A phenylalanine stands out from a helix of the bacterial large ribosomal subunit protein uL29, an aromatic ring in a site otherwise rich in lysine and arginine. The binder facing it is a nanobody, numbered sequentially along its chain rather than by an antibody scheme. Every structure and outcome here is a prediction, and none rests on a binding measurement.

Target sequence: MKASELRAKDVAALEQEVKDLLKAHFGLRMQKGTQQLGNTASLRLTRRDIARAKTILAEKKKGAAQ

Starting nanobody: QVQLVESGGGLVQPGGSLRLSCAASGSIDDIDIMGWYRQAPGEQRESVASMIEEDMTAYADSVKGRFTISRDNAKNTVALQMNSLKPEDTAVYYCHAFVFHHGEFDDYWGQGTQVTVSS

Predicted complex (target, then binder):
Amino acid sequence: MKASELRAKDVAALEQEVKDLLKAHFGLRMQKGTQQLGNTASLRLTRRDIARAKTILAEKKKGAAQ
Amino acid sequence: QVQLVESGGGLVQPGGSLRLSCAASGSIDDIDIMGWYRQAPGEQRESVASMIEEDMTAYADSVKGRFTISRDNAKNTVALQMNSLKPEDTAVYYCHAFVFHHGEFDDYWGQGTQVTVSS
């Protein structure tokens, strides 16, 4: 998901997006742990997506607190 | 710098119980996933149980119904209650955390605690 799409979400929607991404990442970790995951690139990509989303969420919360 | 410290391992008879505990300390914005992995001699490290906040848990098939993961977010601790232990559960158990700090995620691991199930 592009940063511009994440920035367009309100705080509540972005919080839900972070939770959904964490659940997806968690599912991939369980597949990796059972050796069912053949391509580990998705672990790295979802990790990056979560970090981006959390950074943008923190920015929105700082702006809202003004 | 995040540190994970495990405790509660030991020697127990088959059918017995142990409770593992792990505390996270250091510079932490969020710990998004906490869990336990294990590694028996000659085997790869495998996921045992993991927890996202209070909402979602997952267990390896071999431990379902016998192990229970719990988390205290206020203390950044995770525990693993292990009941009905079998010789096959013998392994070094590692605490794991997926931690967000300074805009990045990192994986952190404890040094491990030995669990031995033997007559």
């Amino acid at each position: 998901m592009k940063a511009s799409e994440l920035r367009a979400k309100d705080v509540a929607a972005l919080e839900q997006e972070v939770k959904d991404l964490l659940k997806a990442h968690f599912g991939l970790r369980m597949q990796k742990g059972t050796q069912q995951l053949g391509n580990t690139a998705s672990l790295r990509l979802t990790r990056r997506d979560i970090a981006r989303a959390k950074t943008i969420l923190a920015e929105k919360k700082k702006g809202a607190a003004q | 710098q995040v540190q994970l410290v495990e405790s509660g391992g030991g020697l127990v008879q088959p059918g017995g119980s142990l409770r593992l505990s792990c505390a996270a300390s250091g510079s932490i914005d969020d710990i998004d996933i906490m869990g336990w992995y294990r590694q028996a001699p000659g085997e790869q490290r495998e996921s045992v149980a993991s927890m996202i906040e209070e909402d979602m848990t997952a267990y390896a098939d071999s431990v379902k119904g016998r192990f229970t993961i719990s988390r205290d977010n206020a203390k950044n601790t995770v525990a693993l209650q292990m009941n009905s232990l079998k010789p096959e559960d013998t392994a070094v158990y590692y605490c794991h955390a997926f931690v967000f700090h300074h805009g990045e995620f990192d994986d952190y691991w404890g040094q491990g605690t030995q669990v031995t199930v033997s007559s």

That ring is the target's Phe26, and in the starting model it meets the nanobody's Ile33 and CDR2 loop. CDR3 lies against the target's His25, Arg29 and the helical stretch from Arg47 to Lys54, while CDR1 aspartates pair with Lys54. Each step edits the nanobody and is compared with the best design so far.

## Step 1: position 58

The edit p.Ala58Asp is predicted to be harmful. Ala58, in CDR2, rests against the target's Phe26 and Met30, and with aspartate there the complex cannot be modelled with confidence. A carboxylate probably loses its water against these nonpolar side chains and gets nothing in return.

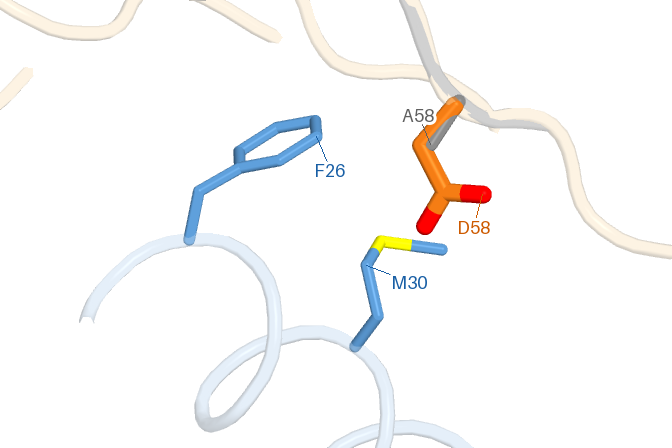
p.Ala58Asp laid onto the earlier pose near Phe26 and Met30, with the old side chain gray, the new one orange and target residues blue. Only one of the repeated predictions is pictured each time, with dashes for its possible hydrogen bonds; the text goes by what most predictions agree on, which may be fewer bonds.

## Step 2: position 58

p.Ala58Tyr is predicted to be helpful. Tyrosine touches the same target residues as alanine, Phe26 and Met30, but its ring presumably covers more of them, and aromatic rings sit well against both phenylalanine and methionine. Tyr58 is carried forward.

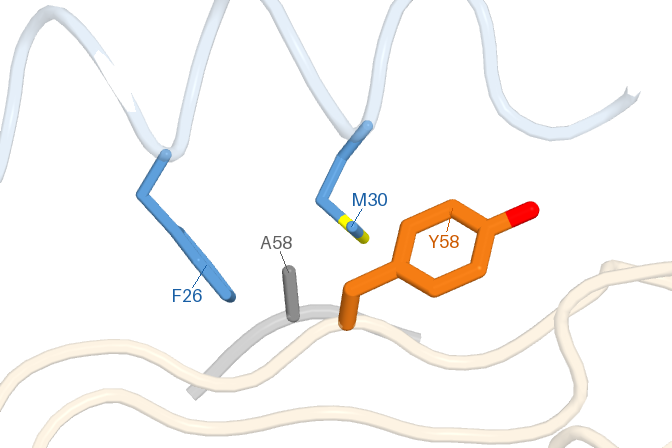
p.Ala58Tyr with the target's Phe26 and Met30.

## Step 3: positions 55 and 98

Together, p.Asp55Leu/p.Phe98Val are predicted to be very harmful. Asp55 in CDR2 only grazes the target's Lys19, whereas Phe98 in CDR3 lies against His25 and Arg47. The variant has no reliable placement. I suspect valine is too short to replace the ring, though the two edits cannot be separated.

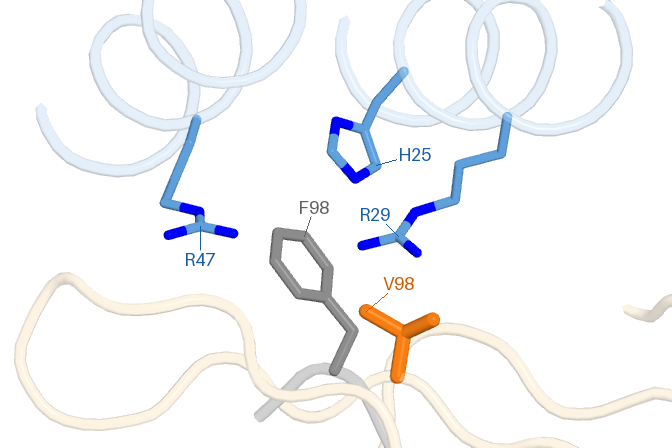
p.Phe98Val with the target's His25, Arg29 and Arg47.

## Step 4: positions 32 and 100

The pair p.Asp32Thr/p.Phe100Met is also predicted to be very harmful. Threonine in CDR1 still touches the target's Leu22 and Lys54 but cannot keep aspartate's salt bridge to that lysine. Methionine in CDR3 retains Phe100's contact with Ala51 and gives up Lys54.

The nanobody's Glu53 now pairs with Lys54, but Ile33 leaves Phe26 and Asp107 loses its bridge to Arg47. The replacement ion pair apparently does not cover these losses.

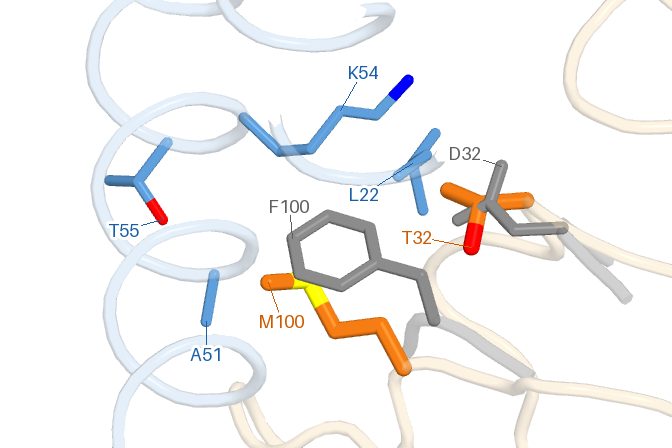
p.Asp32Thr/p.Phe100Met with the target's Leu22, Ala51, Lys54 and Thr55.

## Step 5: position 30

On its own, p.Asp30Trp is predicted to be harmful. Asp30 in CDR1 forms a salt bridge with the target's Lys54, which tryptophan merely brushes. The likely cost is trading a polar partner for bulk that finds little to lie against.

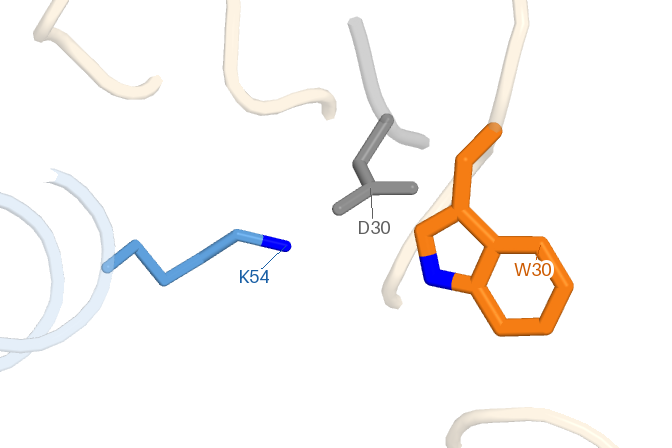
p.Asp30Trp with the target's Lys54.

## Step 6: positions 32 and 98

The combination p.Asp32Leu/p.Phe98Leu is predicted to be severely harmful, and it leaves the binding mode uncertain. Leucine might suit the target's Leu22, but it cannot bridge to Lys54 as Asp32 does. At 98 it removes the flat ring beside His25 and Arg47. Either loss could be responsible.

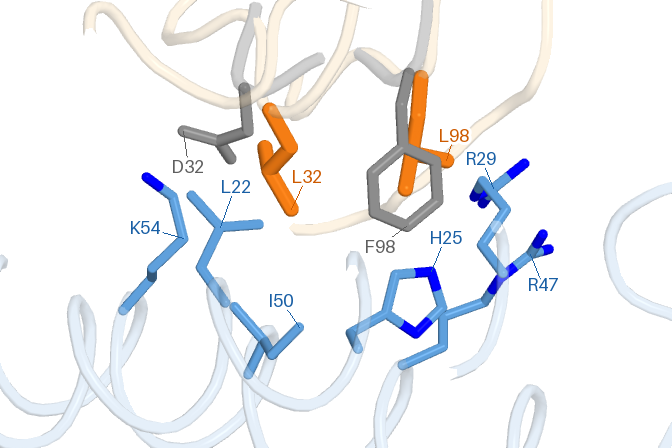
p.Asp32Leu/p.Phe98Leu laid onto the earlier pose, among target residues including Leu22, His25, Arg47 and Lys54.

## Step 7: positions 50 and 103

p.Ser50Asp/p.Gly103Ala is predicted to be strongly harmful. Ser50 in CDR2 touches the target's Phe26, while Gly103 in CDR3 skims Ala51 and Thr55. No convincing complex emerges. A charge beside Phe26 would echo step 1, although alanine may also restrict the loop.

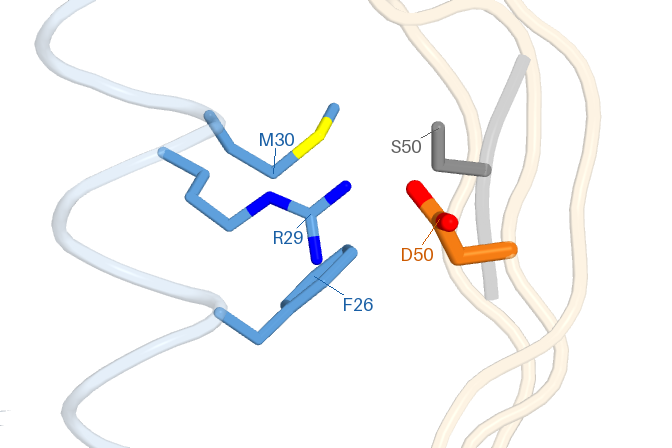
p.Ser50Asp with the target's Phe26, Arg29 and Met30.

## Step 8: positions 52 and 105

Enlarging two side chains through p.Ile52Phe/p.Phe105Trp is predicted to be very harmful. Ile52 in CDR2 leans on the target's Phe26, and Phe105 in CDR3 spans Arg47, Ile50, Ala51 and Lys54. With no dependable model of the variant, crowding at either position is only a guess.

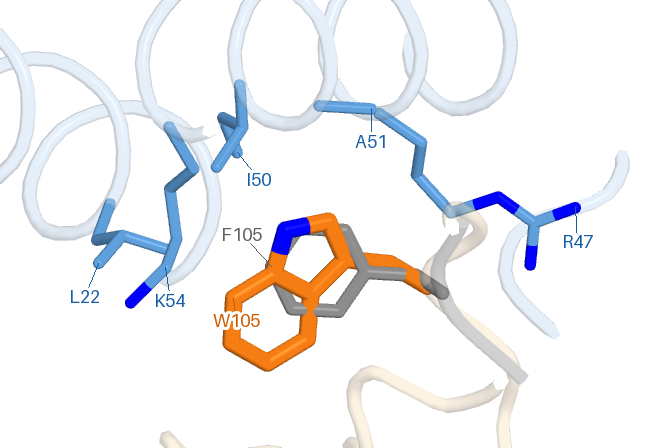
p.Phe105Trp with the target's Leu22, Arg47, Ile50, Ala51 and Lys54.

## Step 9: positions 103 and 105

The CDR3 pair p.Gly103Arg/p.Phe105Met is predicted to be helpful. Arginine settles against the target's Thr55, which glycine hardly reached. Methionine keeps phenylalanine's partners, Arg47, Ile50, Ala51 and Lys54, although the nanobody's Phe100 slips off Ala51.

The added reach or methionine's flexible fit could explain the gain. Both edits are kept.

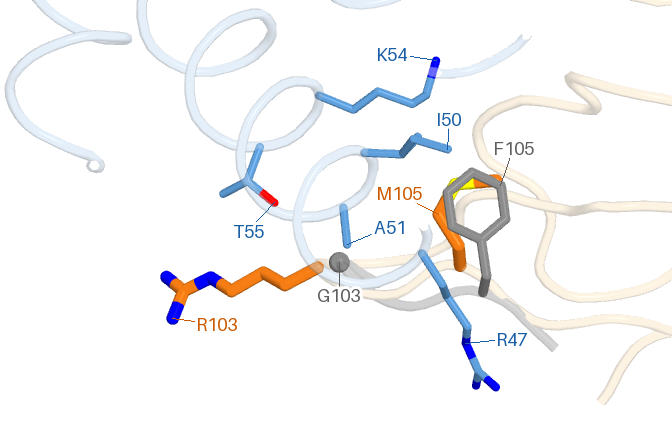
p.Gly103Arg/p.Phe105Met with the target's Arg47, Ile50, Ala51, Lys54 and Thr55.

## Step 10: position 105

By itself, p.Met105Gly is predicted to be severely harmful. It removes the side chain lying along the target's helix from Arg47 to Lys54, and the nanobody no longer finds a credible position. Since both phenylalanine and methionine serve here, nonpolar bulk seems to matter more than aromaticity.

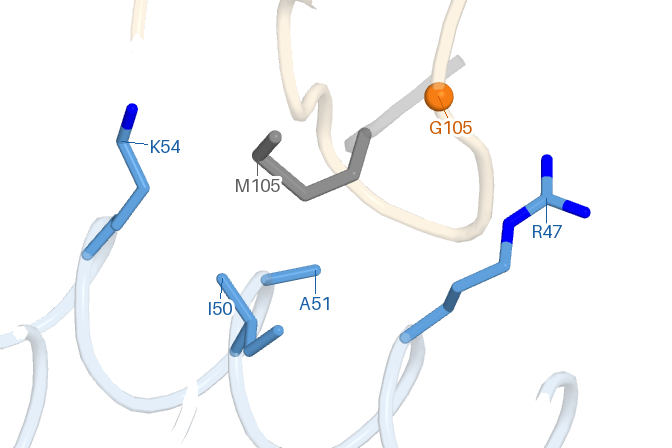
p.Met105Gly with the target's Arg47, Ile50, Ala51 and Lys54.

## Step 11: positions 30 and 50

Taken together, p.Asp30Ser/p.Ser50Thr are predicted to be helpful. Serine replaces the salt bridge to the target's Lys54 with a hydrogen bond, so position 30 can evidently manage without a charge. Threonine stays against Phe26 and adds a methyl group that may suit the ring.

Elsewhere, the nanobody's Glu53 gains a salt bridge to Lys19 and Ile33 loses Phe26. Neither edit can take sole credit, and both go forward.

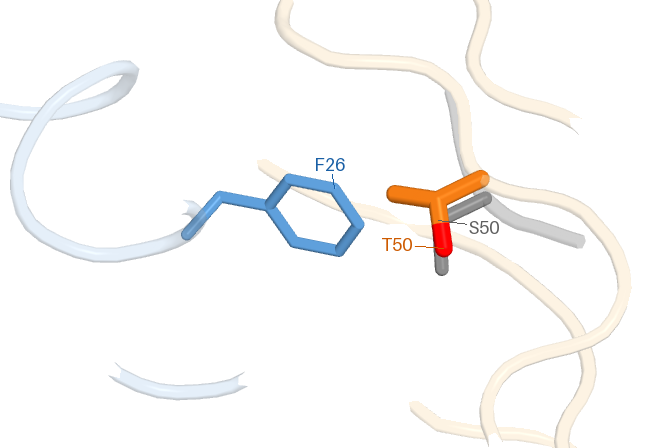
p.Ser50Thr with the target's Phe26.

## Step 12: positions 55 and 56

In CDR2, p.Asp55Glu/p.Met56Pro is predicted to be very harmful. Asp55 was just touching the target's Lys19 and Met56 lay against Lys23, but neither replacement holds a lasting contact.

The nanobody shifts, taking Ser47 off Met30 and Ile52 off Phe26 and breaking the Glu53 bridge to Lys19. Proline may distort the loop as well as removing methionine's reach.

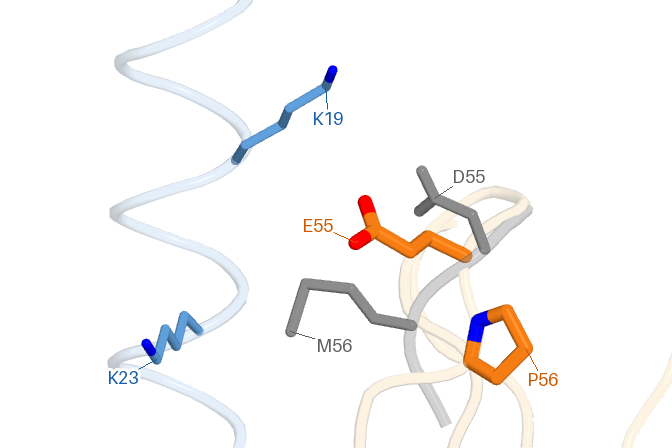
p.Asp55Glu/p.Met56Pro with the target's Lys19 and Lys23.

## Step 13: position 57

One residue along, p.Thr57Pro is predicted to be harmless, leaving the design about where it was. Neither threonine nor proline engages the target consistently, and the backbone seems to accept the ring here. Thr57 stays.

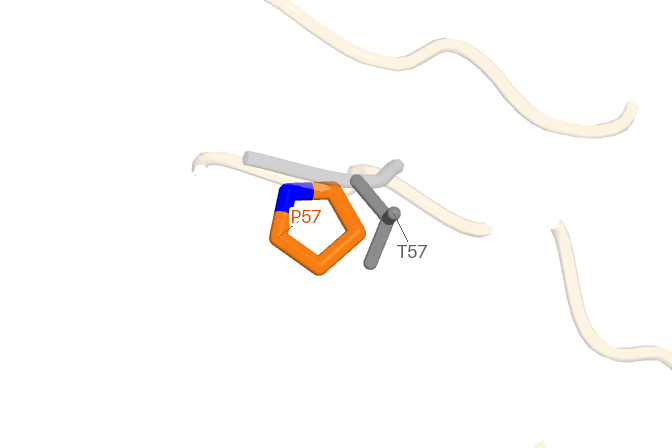
p.Thr57Pro, with no target residue close enough to be drawn.

## Step 14: positions 58 and 103

The double reversion p.Tyr58Ala/p.Arg103Gly is predicted to be strongly harmful. Alanine still touches the target's Phe26 and Met30, while glycine only skims Ala51 and Thr55. The nanobody's Asp107 gains a bridge to Arg47, and Glu53 comes away from Leu22.

Reduced coverage is the likely cause. Step 2 supports that for Tyr58, but Arg103's share remains unresolved.

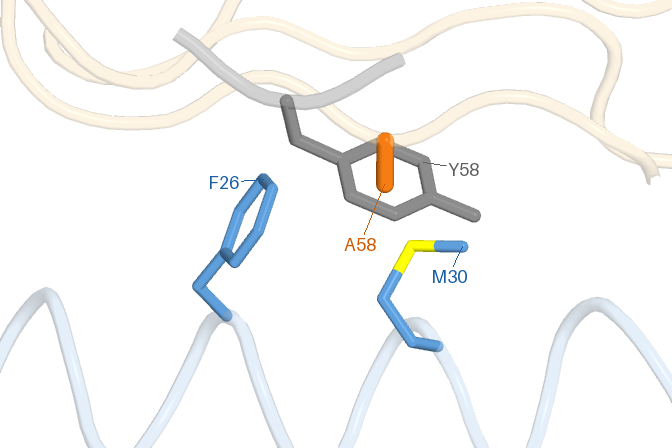
p.Tyr58Ala with the target's Phe26 and Met30.

## Step 15: positions 98 and 100

p.Phe98Trp/p.Phe100Met is predicted to be very harmful, with no trustworthy arrangement for the complex. Phe98 by now nestles among the target's Leu22, His25, Arg47 and Ile50, and Phe100 rests on Lys54. Tryptophan may be too large, but Met100 also appeared in step 4 and could be to blame.

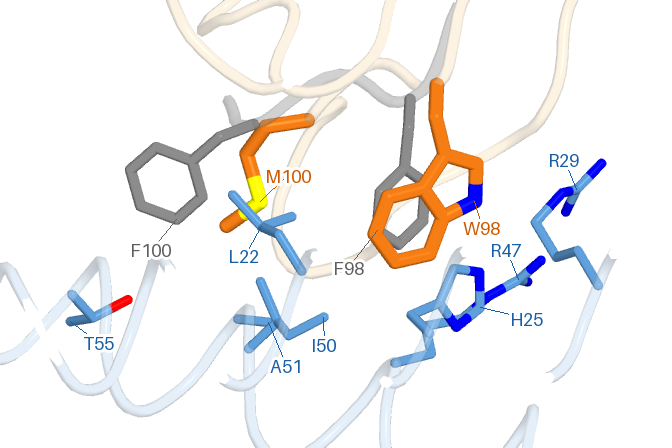
p.Phe98Trp/p.Phe100Met among target residues including Leu22, His25, Arg47, Ile50 and Ala51.

## Step 16: positions 54 and 55

The CDR2 pair p.Glu54Asn/p.Asp55Glu is predicted to be harmless, with no real gain, and is not kept. The nanobody's position 54 makes no stable contact either way. Glu55 reaches the target's Lys19 for a salt bridge just as Glu53 loses its own, apparently an even trade. That tolerance points toward Pro56 as the trouble in step 12.

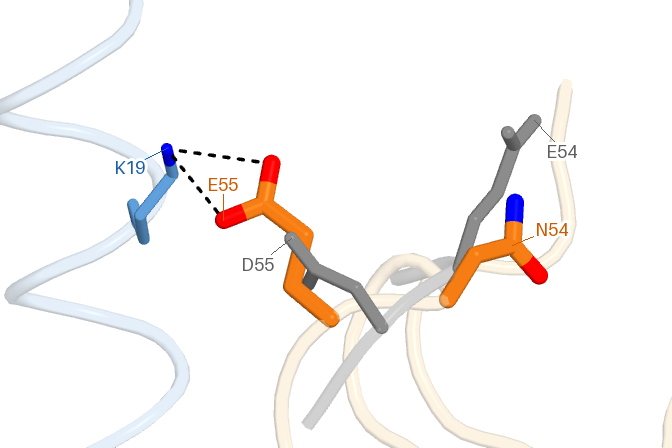
p.Glu54Asn/p.Asp55Glu with the target's Lys19.

## What the target wants

The best design overall comes from step 11 and carries p.Asp30Ser/p.Ser50Thr/p.Ala58Tyr/p.Gly103Arg/p.Phe105Met. It is predicted to be far better than the start, and its interface is modelled with confidence.

Final nanobody: QVQLVESGGGLVQPGGSLRLSCAASGSIDSIDIMGWYRQAPGEQRESVATMIEEDMTYYADSVKGRFTISRDNAKNTVALQMNSLKPEDTAVYYCHAFVFHHREMDDYWGQGTQVTVSS

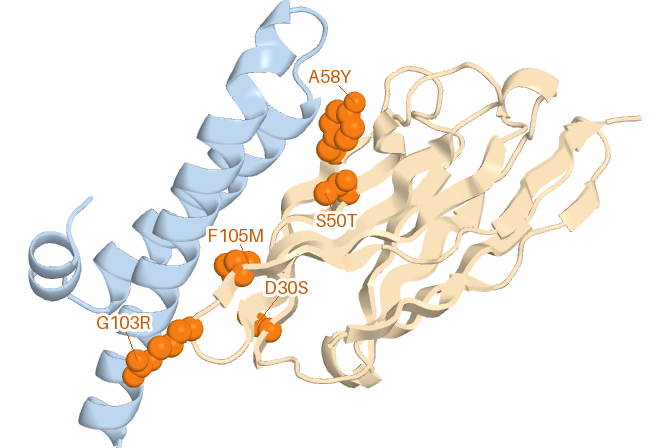
The final complex, with the target pale blue, the nanobody pale orange and side chains that differ from the start as orange spheres.

The predictions favor uncharged cover for the target's Phe26 and Met30, with an aromatic residue at nanobody position 58, supported by Thr50 and Ile52. In CDR3 they favor a substantial nonpolar side chain at 105, against Arg47, Ile50 and Ala51. They also favor retaining Phe98 and Phe100 and placing Arg103 on Thr55, though these positions were changed only in pairs.

Around this core, the target's basic residues take polar partners: Asp32 and Ser30 for Lys54, a CDR2 carboxylate for Lys19, and Asp107 for Arg29. The predictions argue against acidic residues facing Phe26, tryptophan at 30, glycine at 105 and, less certainly, proline at 56 or larger rings at 52, 98 and 105.